Target, a DUF3658 domain-containing protein from Bradyrhizobium: MNREQAEEIHEHLLDVVESLERAEGAISTLGEEARRMFASGLGAAGDAVYYELLFVLYKKFPDLRPPDKEPPHILSTLRWEEVSLPSSISEADIDRIIFSVLHSQWRKTAAIIGWALDRCGELGLVVSDEVLAARLGALAEADCIESQGDLRMWRHSEVRKKPSN

Starting design, an 83-residue minibinder: MVLKEFHVSVAVDGKRVYREIIRRIDEDDAIQEAVDLALAFLEAAKAKYGRVDSVRVTLRDEDGEIVAIVEYDKDEGIKVTER

This is the structural model for those sequences.
């Protein structure tokens, strides 16, 4: 496959991507149940076009690949002193969840919050990511966990359990 | 030290908004990045629209096999599914 052939194929594949995006736009206007019916199939179709077809071209002609976008930043300013917990959830419950997902190795703050949210879902607890972030900040200030970086910046800070010895 | 290649895709409310090729030491490290990205796009969508129905991050290895899926659903919350 020469460069000219690859460029023509690339244009057709981008047209497929654009058509999928238009379909996603139309589906996004539907009711919640209908949107859920399409969600898995849309994901699979998009992944196939990108990883099974476009990637073939980009391996041979890397300069056809558009630059990666930067992922969004997260900045959370909620402080633990500002949190009001419902009577069904205690500070101890939140701490138990956080410590159940902390690791001895450094992990990104965002990752720990995500795993904590997954654990909350398993336990039927309704806790927001911002509340979990605020509690992590309070635990770090109390020297109950180790932290590095600005914990308000979830993708640019890390936390871990204190060493046990 | 040999890094492994992984592929990440992100969909918000069913619309694909991001993809990246990442290189990480192992699957556990790549999964942490996938969780990290799920929260980043969730918070960005909440800030832009005030609400979000779903976020899905799909992590694949270099062979195209799914390693993990990180899903947010407004009714179910966040769920991490590993292979």
């Amino acid at each position: 496959m020469n460069r000219e052939q690859a460029e023509e194929i690339h244009e057709h594949l981008l047209d497929v991507v654009e058509s999928l995006e238009r379909a996603e736009g139309a589906i996004s206007t539907l009711g919640e149940e209908a949107r859920r019916m399409f969600a898995s199939g849309l994901g699979a179709a998009g992944d196939a076009v990108y990883y099974e077809l476009l990637f073939v071209l980009y391996k041979k002609f890397p300069d056809l690949r558009p630059p990666d976008k930067e992922p969004p930043h997260i900045l959370s300013t909620l402080r633990w002193e500002e949190v009001s917990l419902p009577s069904s959830i205690s500070e101890a419950d939140i701490d138990r969840i956080i410590f159940s997902v902390l690791h001895s190795q450094w992990r990104k703050t965002a990752a720990i919050i995500g795993w904590a949210l997954d654990r909350c879902g398993e336990l039927g607890l309704v806790v927001s990511d911002e509340v979990l972030a605020a509690r992590l900040g309070a635990l770090a200030e109390a020297d109950c966990i180790e932290s590095q970086g600005d914990l308000r910046m979830w993708r640019h800070s890390e936390v871990r359990k204190k060493p046990s010895n | 030290m040999v890094l492994k290649e992984f592929h990440v895709s992100v969909a918000v409310d069913g619309k694909r908004v991001y993809r990246e090729i990442i290189r990480r030491i192992d699957e556990d490290d790549a999964i942490q990045e996938a969780v990290d990205l799920a929260l980043a796009f969730l918070e960005a969508a909440k800030a832009k629209y005030g609400r979000v129905d779903s976020v899905r991050v799909t992590l694949r290895d270099e062979d195209g096999e799914i390693v993990a899926i990180v899903e947010y659903d407004k009714d179910e919350g966040i769920k991490v599914t590993e292979r």

The site has two main parts. The binder's first helix lies against the target's helical stretch from A110 to W115 and against loops bearing P71, P72, I74, K108, W154 and R155, with the target's acidic D129 and E130 nearby. The binder's strands face a helical surface that includes the target's D47, Y50, Y51 and F55.

All structures and binding outcomes here are computed predictions, and none comes from an assay. Each trial makes one change to the reference, meaning the best design so far, which at first is the starting design.

## Trial 1: K79H

The binder's K79, on the fifth strand, only grazes the target's D118. In silico, the affinity of the K79H variant is on par with the reference, so the change is not kept. The histidine forms a hydrogen bond to D118, but a peripheral bond may be worth little more than the bonds to water it replaces.

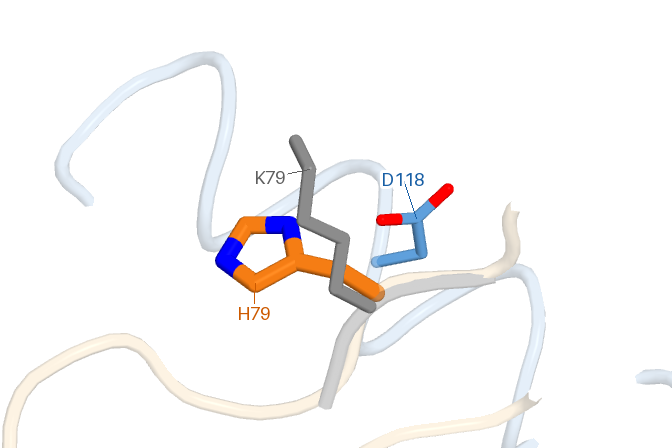
Close-up of K79H with the target's D118, showing the old side chain in gray, the new one in orange and the target's residue in blue. Throughout, dashed lines are the polar contacts of just the one model drawn; the text follows the consensus of the predictions, so the two can differ.

## Trial 2: E43S

On the first helix, the binder's E43 rests against the target's I74 and W154, close to the like charges of D129 and E130. The prediction for E43S is a probable wash, and the glutamate stays. Serine keeps only the I74 contact, so relief from repulsion may be offset by the lost contact with W154.

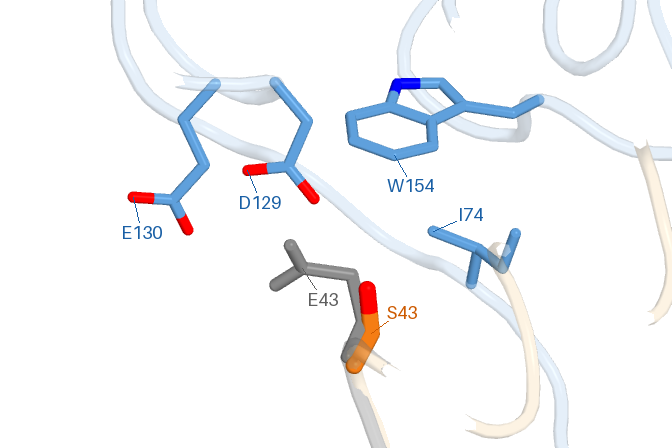
Close-up of E43S with the target's I74, D129, E130 and W154.

## Trial 3: K15G

The binder's K15, on the second strand, makes marginal contact with the target's E24. Against the reference, K15G ties on predicted affinity and is set aside. Glycine is just as marginal there. Elsewhere, the binder's D13 gains a salt bridge to the target's R35, while its K74 loses one to the target's E32. The lysine at position 15 seems to contribute little.

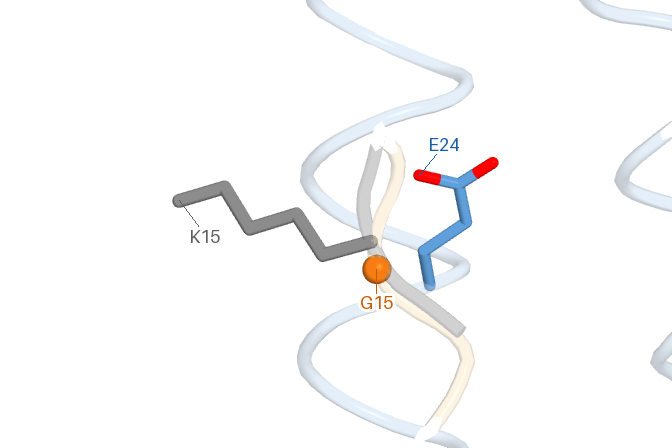
Close-up of K15G with the target's E24.

## Trial 4: R19D

The binder's R19, also on the second strand, leans on the target's Y50. With R19D in place, the modelled binder appears to match the reference, which stands. Aspartate still touches Y50, though the binder's L39 loses contact with the target's W154. Tolerance of a reversed charge suggests that charge matters little here.

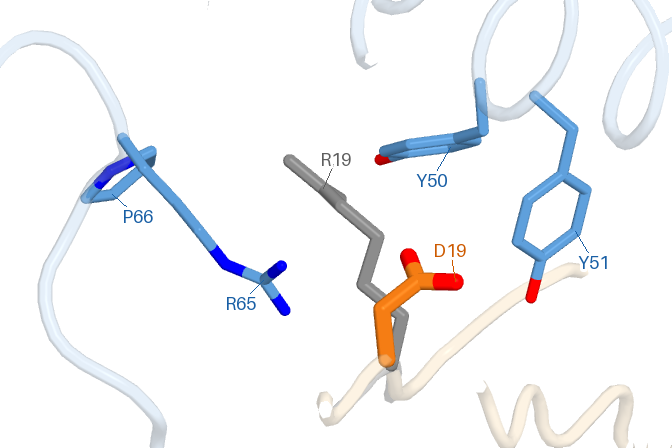
Close-up of R19D with the target's Y50, Y51, R65 and P66.

## Trial 5: A40Y

The binder's A40, on the first helix, sits against the target's P72 and I74. Under A40Y, the interface is predicted to become much weaker, and the change is dropped. The variant cannot be placed reliably on the target, so its contacts are unknown. Most likely the helix lies too close to this loop to admit an aromatic ring.

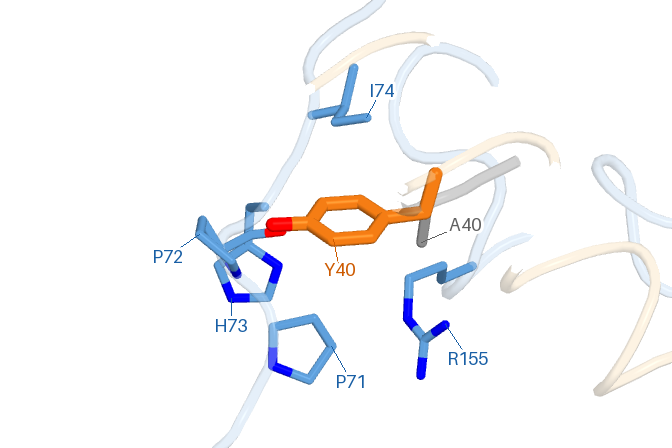
Close-up of A40Y with the target's P71, P72, H73, I74 and R155.

## Trial 6: H7F

On the first strand, the binder's H7 lies against the target's Y51 and F55. According to the prediction, the H7F variant binds far better than the reference, and it becomes the new reference. Phenylalanine touches the same two rings, and the binder's E20 gains a hydrogen bond to the backbone of the target's K69. The likely explanation is that a wholly nonpolar ring suits this aromatic patch better than histidine, whose nitrogens are costly to strip of water.

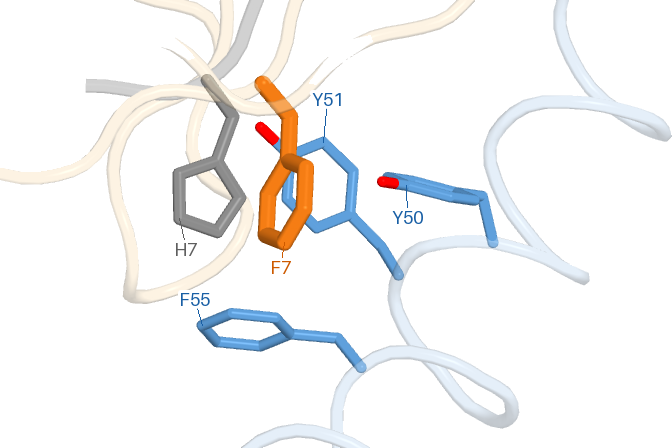
Close-up of H7F with the target's Y50, Y51 and F55.

## Trial 7: V35E

The binder's V35, on the first helix, nestles against the target's A111, G114 and W115. In silico, affinity falls sharply with V35E, so valine is retained. No dependable bound arrangement emerges for the variant. Alanine and glycine let a neighboring helix approach closely, and a glutamate in that space would probably be both crowded and buried without a countercharge.

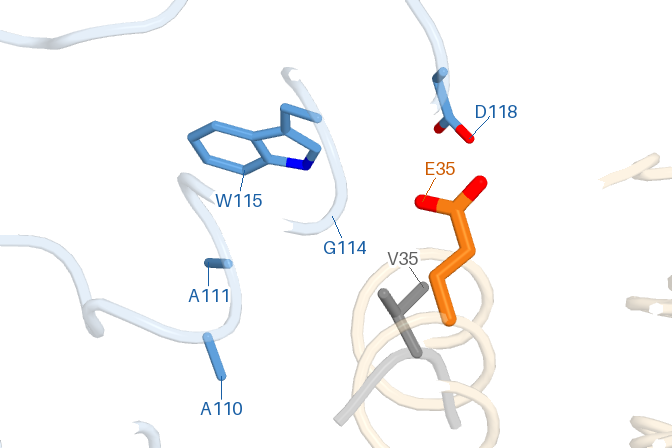
Close-up of V35E with the target's A110, A111, G114, W115 and D118.

## Trial 8: I21T

In the reference, the binder's I21, on the second strand, contacts the target's R65. The prediction for I21T is a probable impairment, and a large one, so the change is discarded. Threonine hydrogen-bonds to R65, and the binder's Q32 trades a bond to the target's R107 for one to W115. The binder's S9 and E20 lose their bonds to the target's D47 and K69 backbone, respectively. The larger, nonpolar isoleucine may seat the strands better beside the aromatic patch.

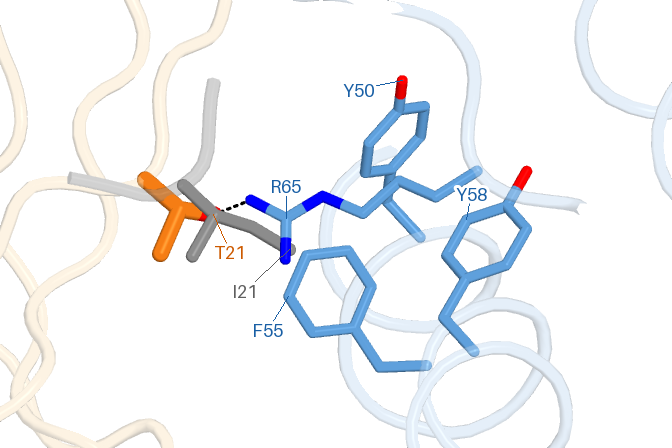
Close-up of I21T with the target's Y50, F55, Y58 and R65.

## Trial 9: E43R

The binder's E43 still touches the target's I74 and W154 and lies near the acidic D129 and E130. Against the reference, E43R wins on predicted affinity and is carried forward alongside H7F. Arginine forms salt bridges with both acids and lies along E130 and W154, although the binder's K46 gives up its own bridge to D129. Since serine made no difference earlier, the gain probably comes from a long, positive side chain reaching these partners, beyond simply removing a negative charge.

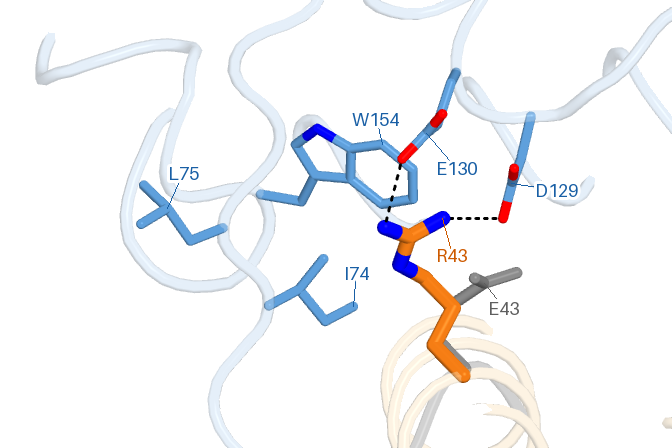
Close-up of E43R with the target's I74, L75, D129, E130 and W154.

## Trial 10: I21T

This change is now made in the reference containing R43, where the binder's I21 rests on the target's F55. With I21T in place, the modelled binder appears to underperform the reference, and isoleucine stays. Threonine keeps the F55 contact and again hydrogen-bonds to the target's R65, while the binder's E20 loses contact with the target's D68. The penalty is milder this time, but in both settings the new bond seems a poor exchange for nonpolar bulk.

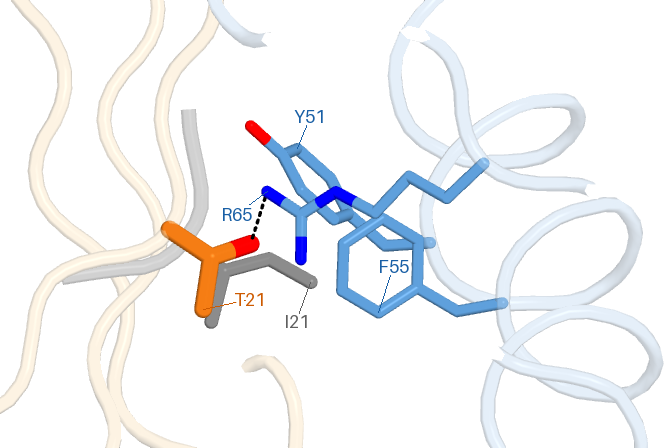
Close-up of I21T with the target's Y51, F55 and R65.

## Trial 11: D36A

The binder's D36, on the first helix, contacts the target's A110 and R155 and forms a salt bridge with the latter. Under D36A, the interface is predicted to become stronger, and this variant becomes the reference. Alanine keeps only a nonpolar contact with R155. The binder's Q32 gains contact with the target's K108, and its I31 loses contact with the target's W115. These shifts do not clearly explain the gain. Possibly burying the aspartate costs more than its salt bridge repays, and alanine also favors a helix.

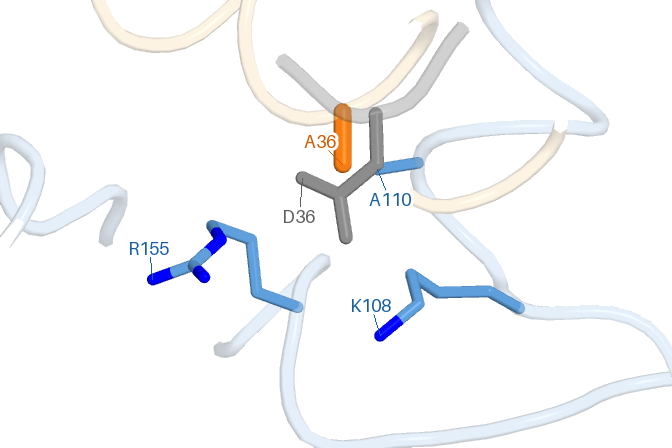
Close-up of D36A with the target's K108, A110 and R155.

## Trial 12: L39Q

One helical turn along, the binder's L39 fits among the target's A110, I113 and W154. According to the prediction, the L39Q variant binds far worse than the reference, so leucine is kept. Glutamine reaches the same residues and adds a hydrogen bond to the A110 backbone, while the binder's E20 loses its salt bridge to the target's R65. One bond probably cannot compensate for placing a polar amide in a hydrophobic pocket.

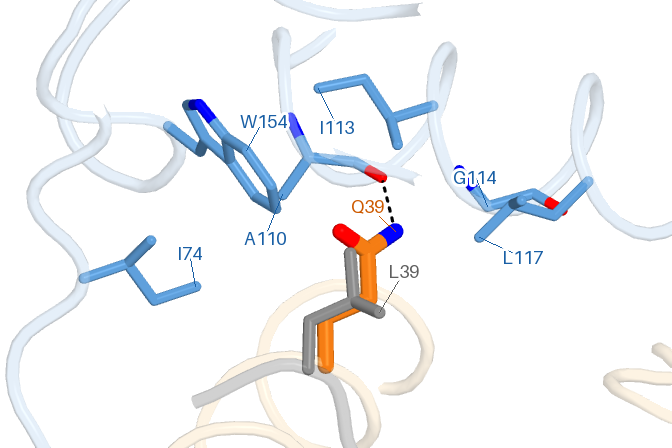
Close-up of L39Q with the target's I74, A110, I113, G114, L117 and W154.

## Trial 13: D61E

The binder's D61 sits in a loop and has no lasting contact with the target. In silico, the D61E variant is level with the reference on affinity and is not adopted. Glutamate finds no partner either, so little effect is expected from lengthening this side chain.

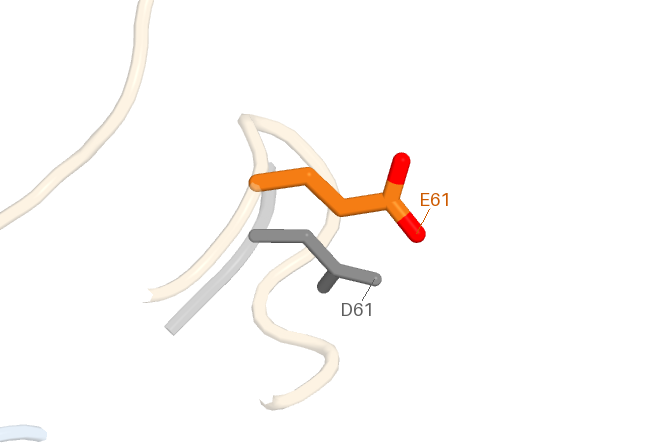
Close-up of D61E, with no target residue near enough to be drawn.

## Trial 14: E82D

On the fifth strand, the binder's E82 hydrogen-bonds to the target's W115. E82D is predicted to be a probable wash, leaving the reference unchanged. The shorter aspartate no longer holds a contact with the target, while the binder's F7 picks up contact with the target's F55. The bond to W115 appears dispensable.

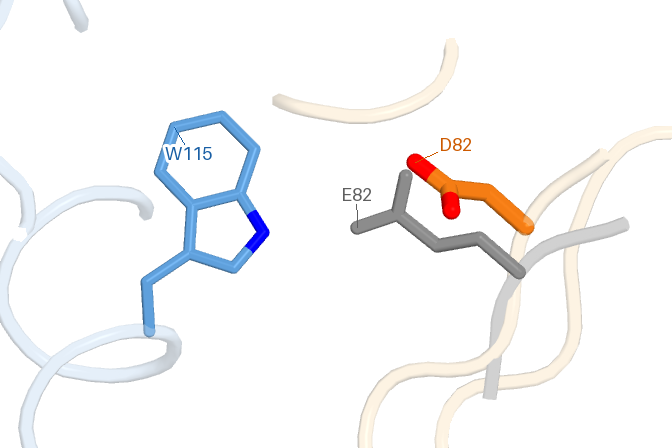
Close-up of E82D with the target's W115.

## Trial 15: L37M

The binder's L37, on the first helix, lies against the target's P71. L37M ties with the reference on predicted affinity, and leucine remains. Methionine makes the same contact, while the binder's A36 shifts from the target's R155 to K108. Either nonpolar side chain seems able to cover the proline.

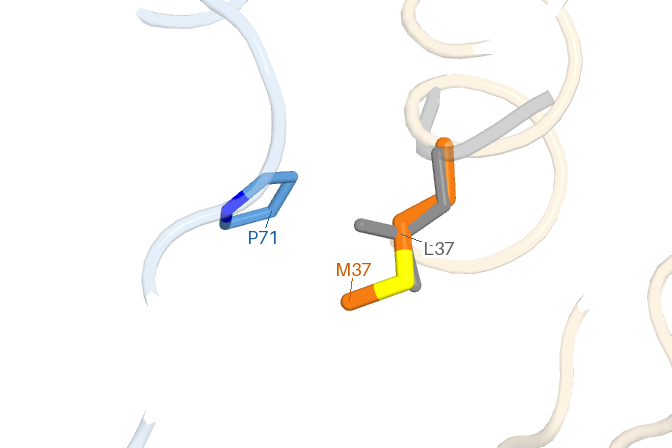
Close-up of L37M with the target's P71.

## Trial 16: A40D

The binder's A40 still sits against the target's P72 and I74. With A40D in place, the modelled binder appears to fall short of the reference, and the change is rejected. Aspartate leaves both residues for a salt bridge with the target's R155, and the binder's R43 loses its bridge to the target's D129. Taken with the tyrosine result, this suggests a snug, nonpolar spot that resists added bulk or charge.

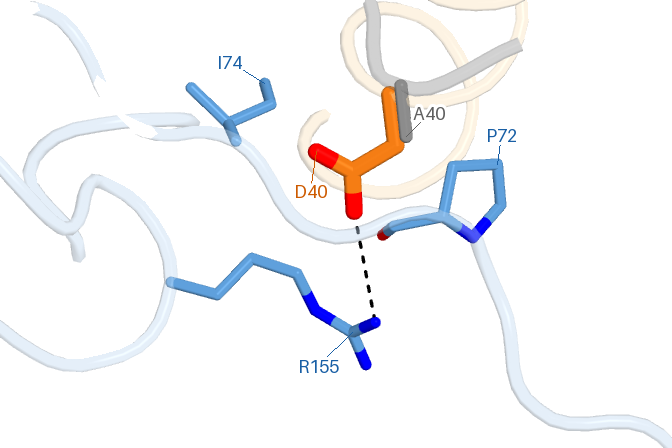
Close-up of A40D with the target's P72, I74 and R155.

## Trial 17: T58H

The binder's T58, on the third strand, just brushes the target's D47. Under T58H, the predicted interface becomes neither stronger nor weaker, so threonine stays. Histidine engages D47 no more firmly, which probably explains the lack of effect.

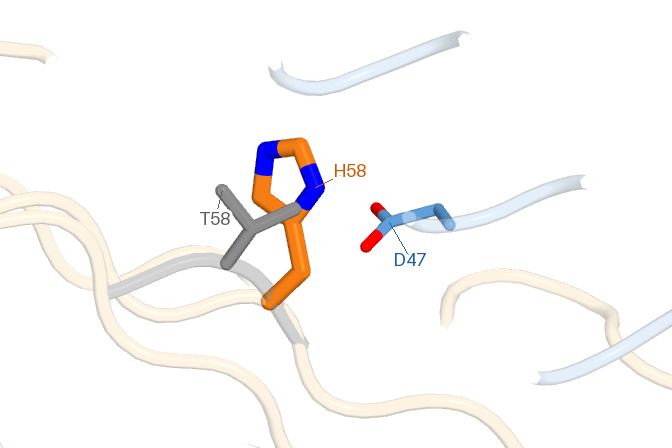
Close-up of T58H with the target's D47.

## Trial 18: D13S

The binder's D13, in a loop, makes faint contact with the target's S28 and R35. According to the prediction, the D13S variant binds about as well as the reference, and it is not taken forward. Serine only skims R35, and neither side chain seems close enough to matter.

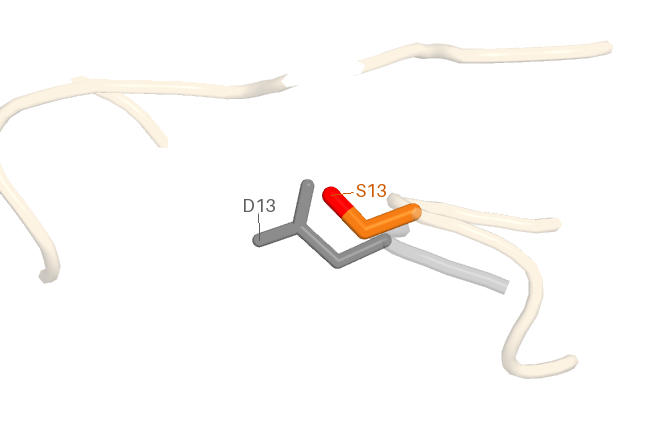
Close-up of D13S, with no target residue close enough to appear.

## What the target wants

The best design overall carries H7F, D36A and E43R. It is predicted to bind far better than the starting design, with a confidently modelled interface.

Final design: MVLKEFFVSVAVDGKRVYREIIRRIDEDDAIQEAVALALAFLRAAKAKYGRVDSVRVTLRDEDGEIVAIVEYDKDEGIKVTER

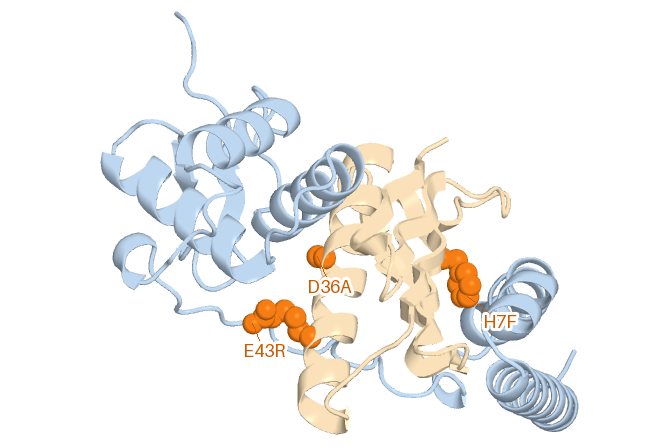
The final complex, with the target in pale blue, the binder in pale orange and the side chains that differ from the start as orange spheres.

On the binder's first helix, the predictions favor a close-fitting, nonpolar face. That means valine at 35 against the target's A111 and G114, alanine at 36 beside R155, leucine at 39 among A110, I113 and W154, and alanine at 40 against P72 and I74. Leucine and methionine serve equally at 37. At 43, they favor a long, positive side chain that reaches the target's D129 and E130.

On the binder's strands, the predictions favor phenylalanine at 7 against the aromatic patch around the target's Y50 and Y51, and isoleucine at 21 beside the target's F55. The single changes tried at binder positions 13, 15, 19, 58, 61, 79 and 82 make little predicted difference.

The changes to avoid are a large ring at 40, an acid at 35, 36 or 40, and a polar replacement at 21 or 39. At those core positions, nonpolar fit is predicted to be worth more than an added hydrogen bond or salt bridge.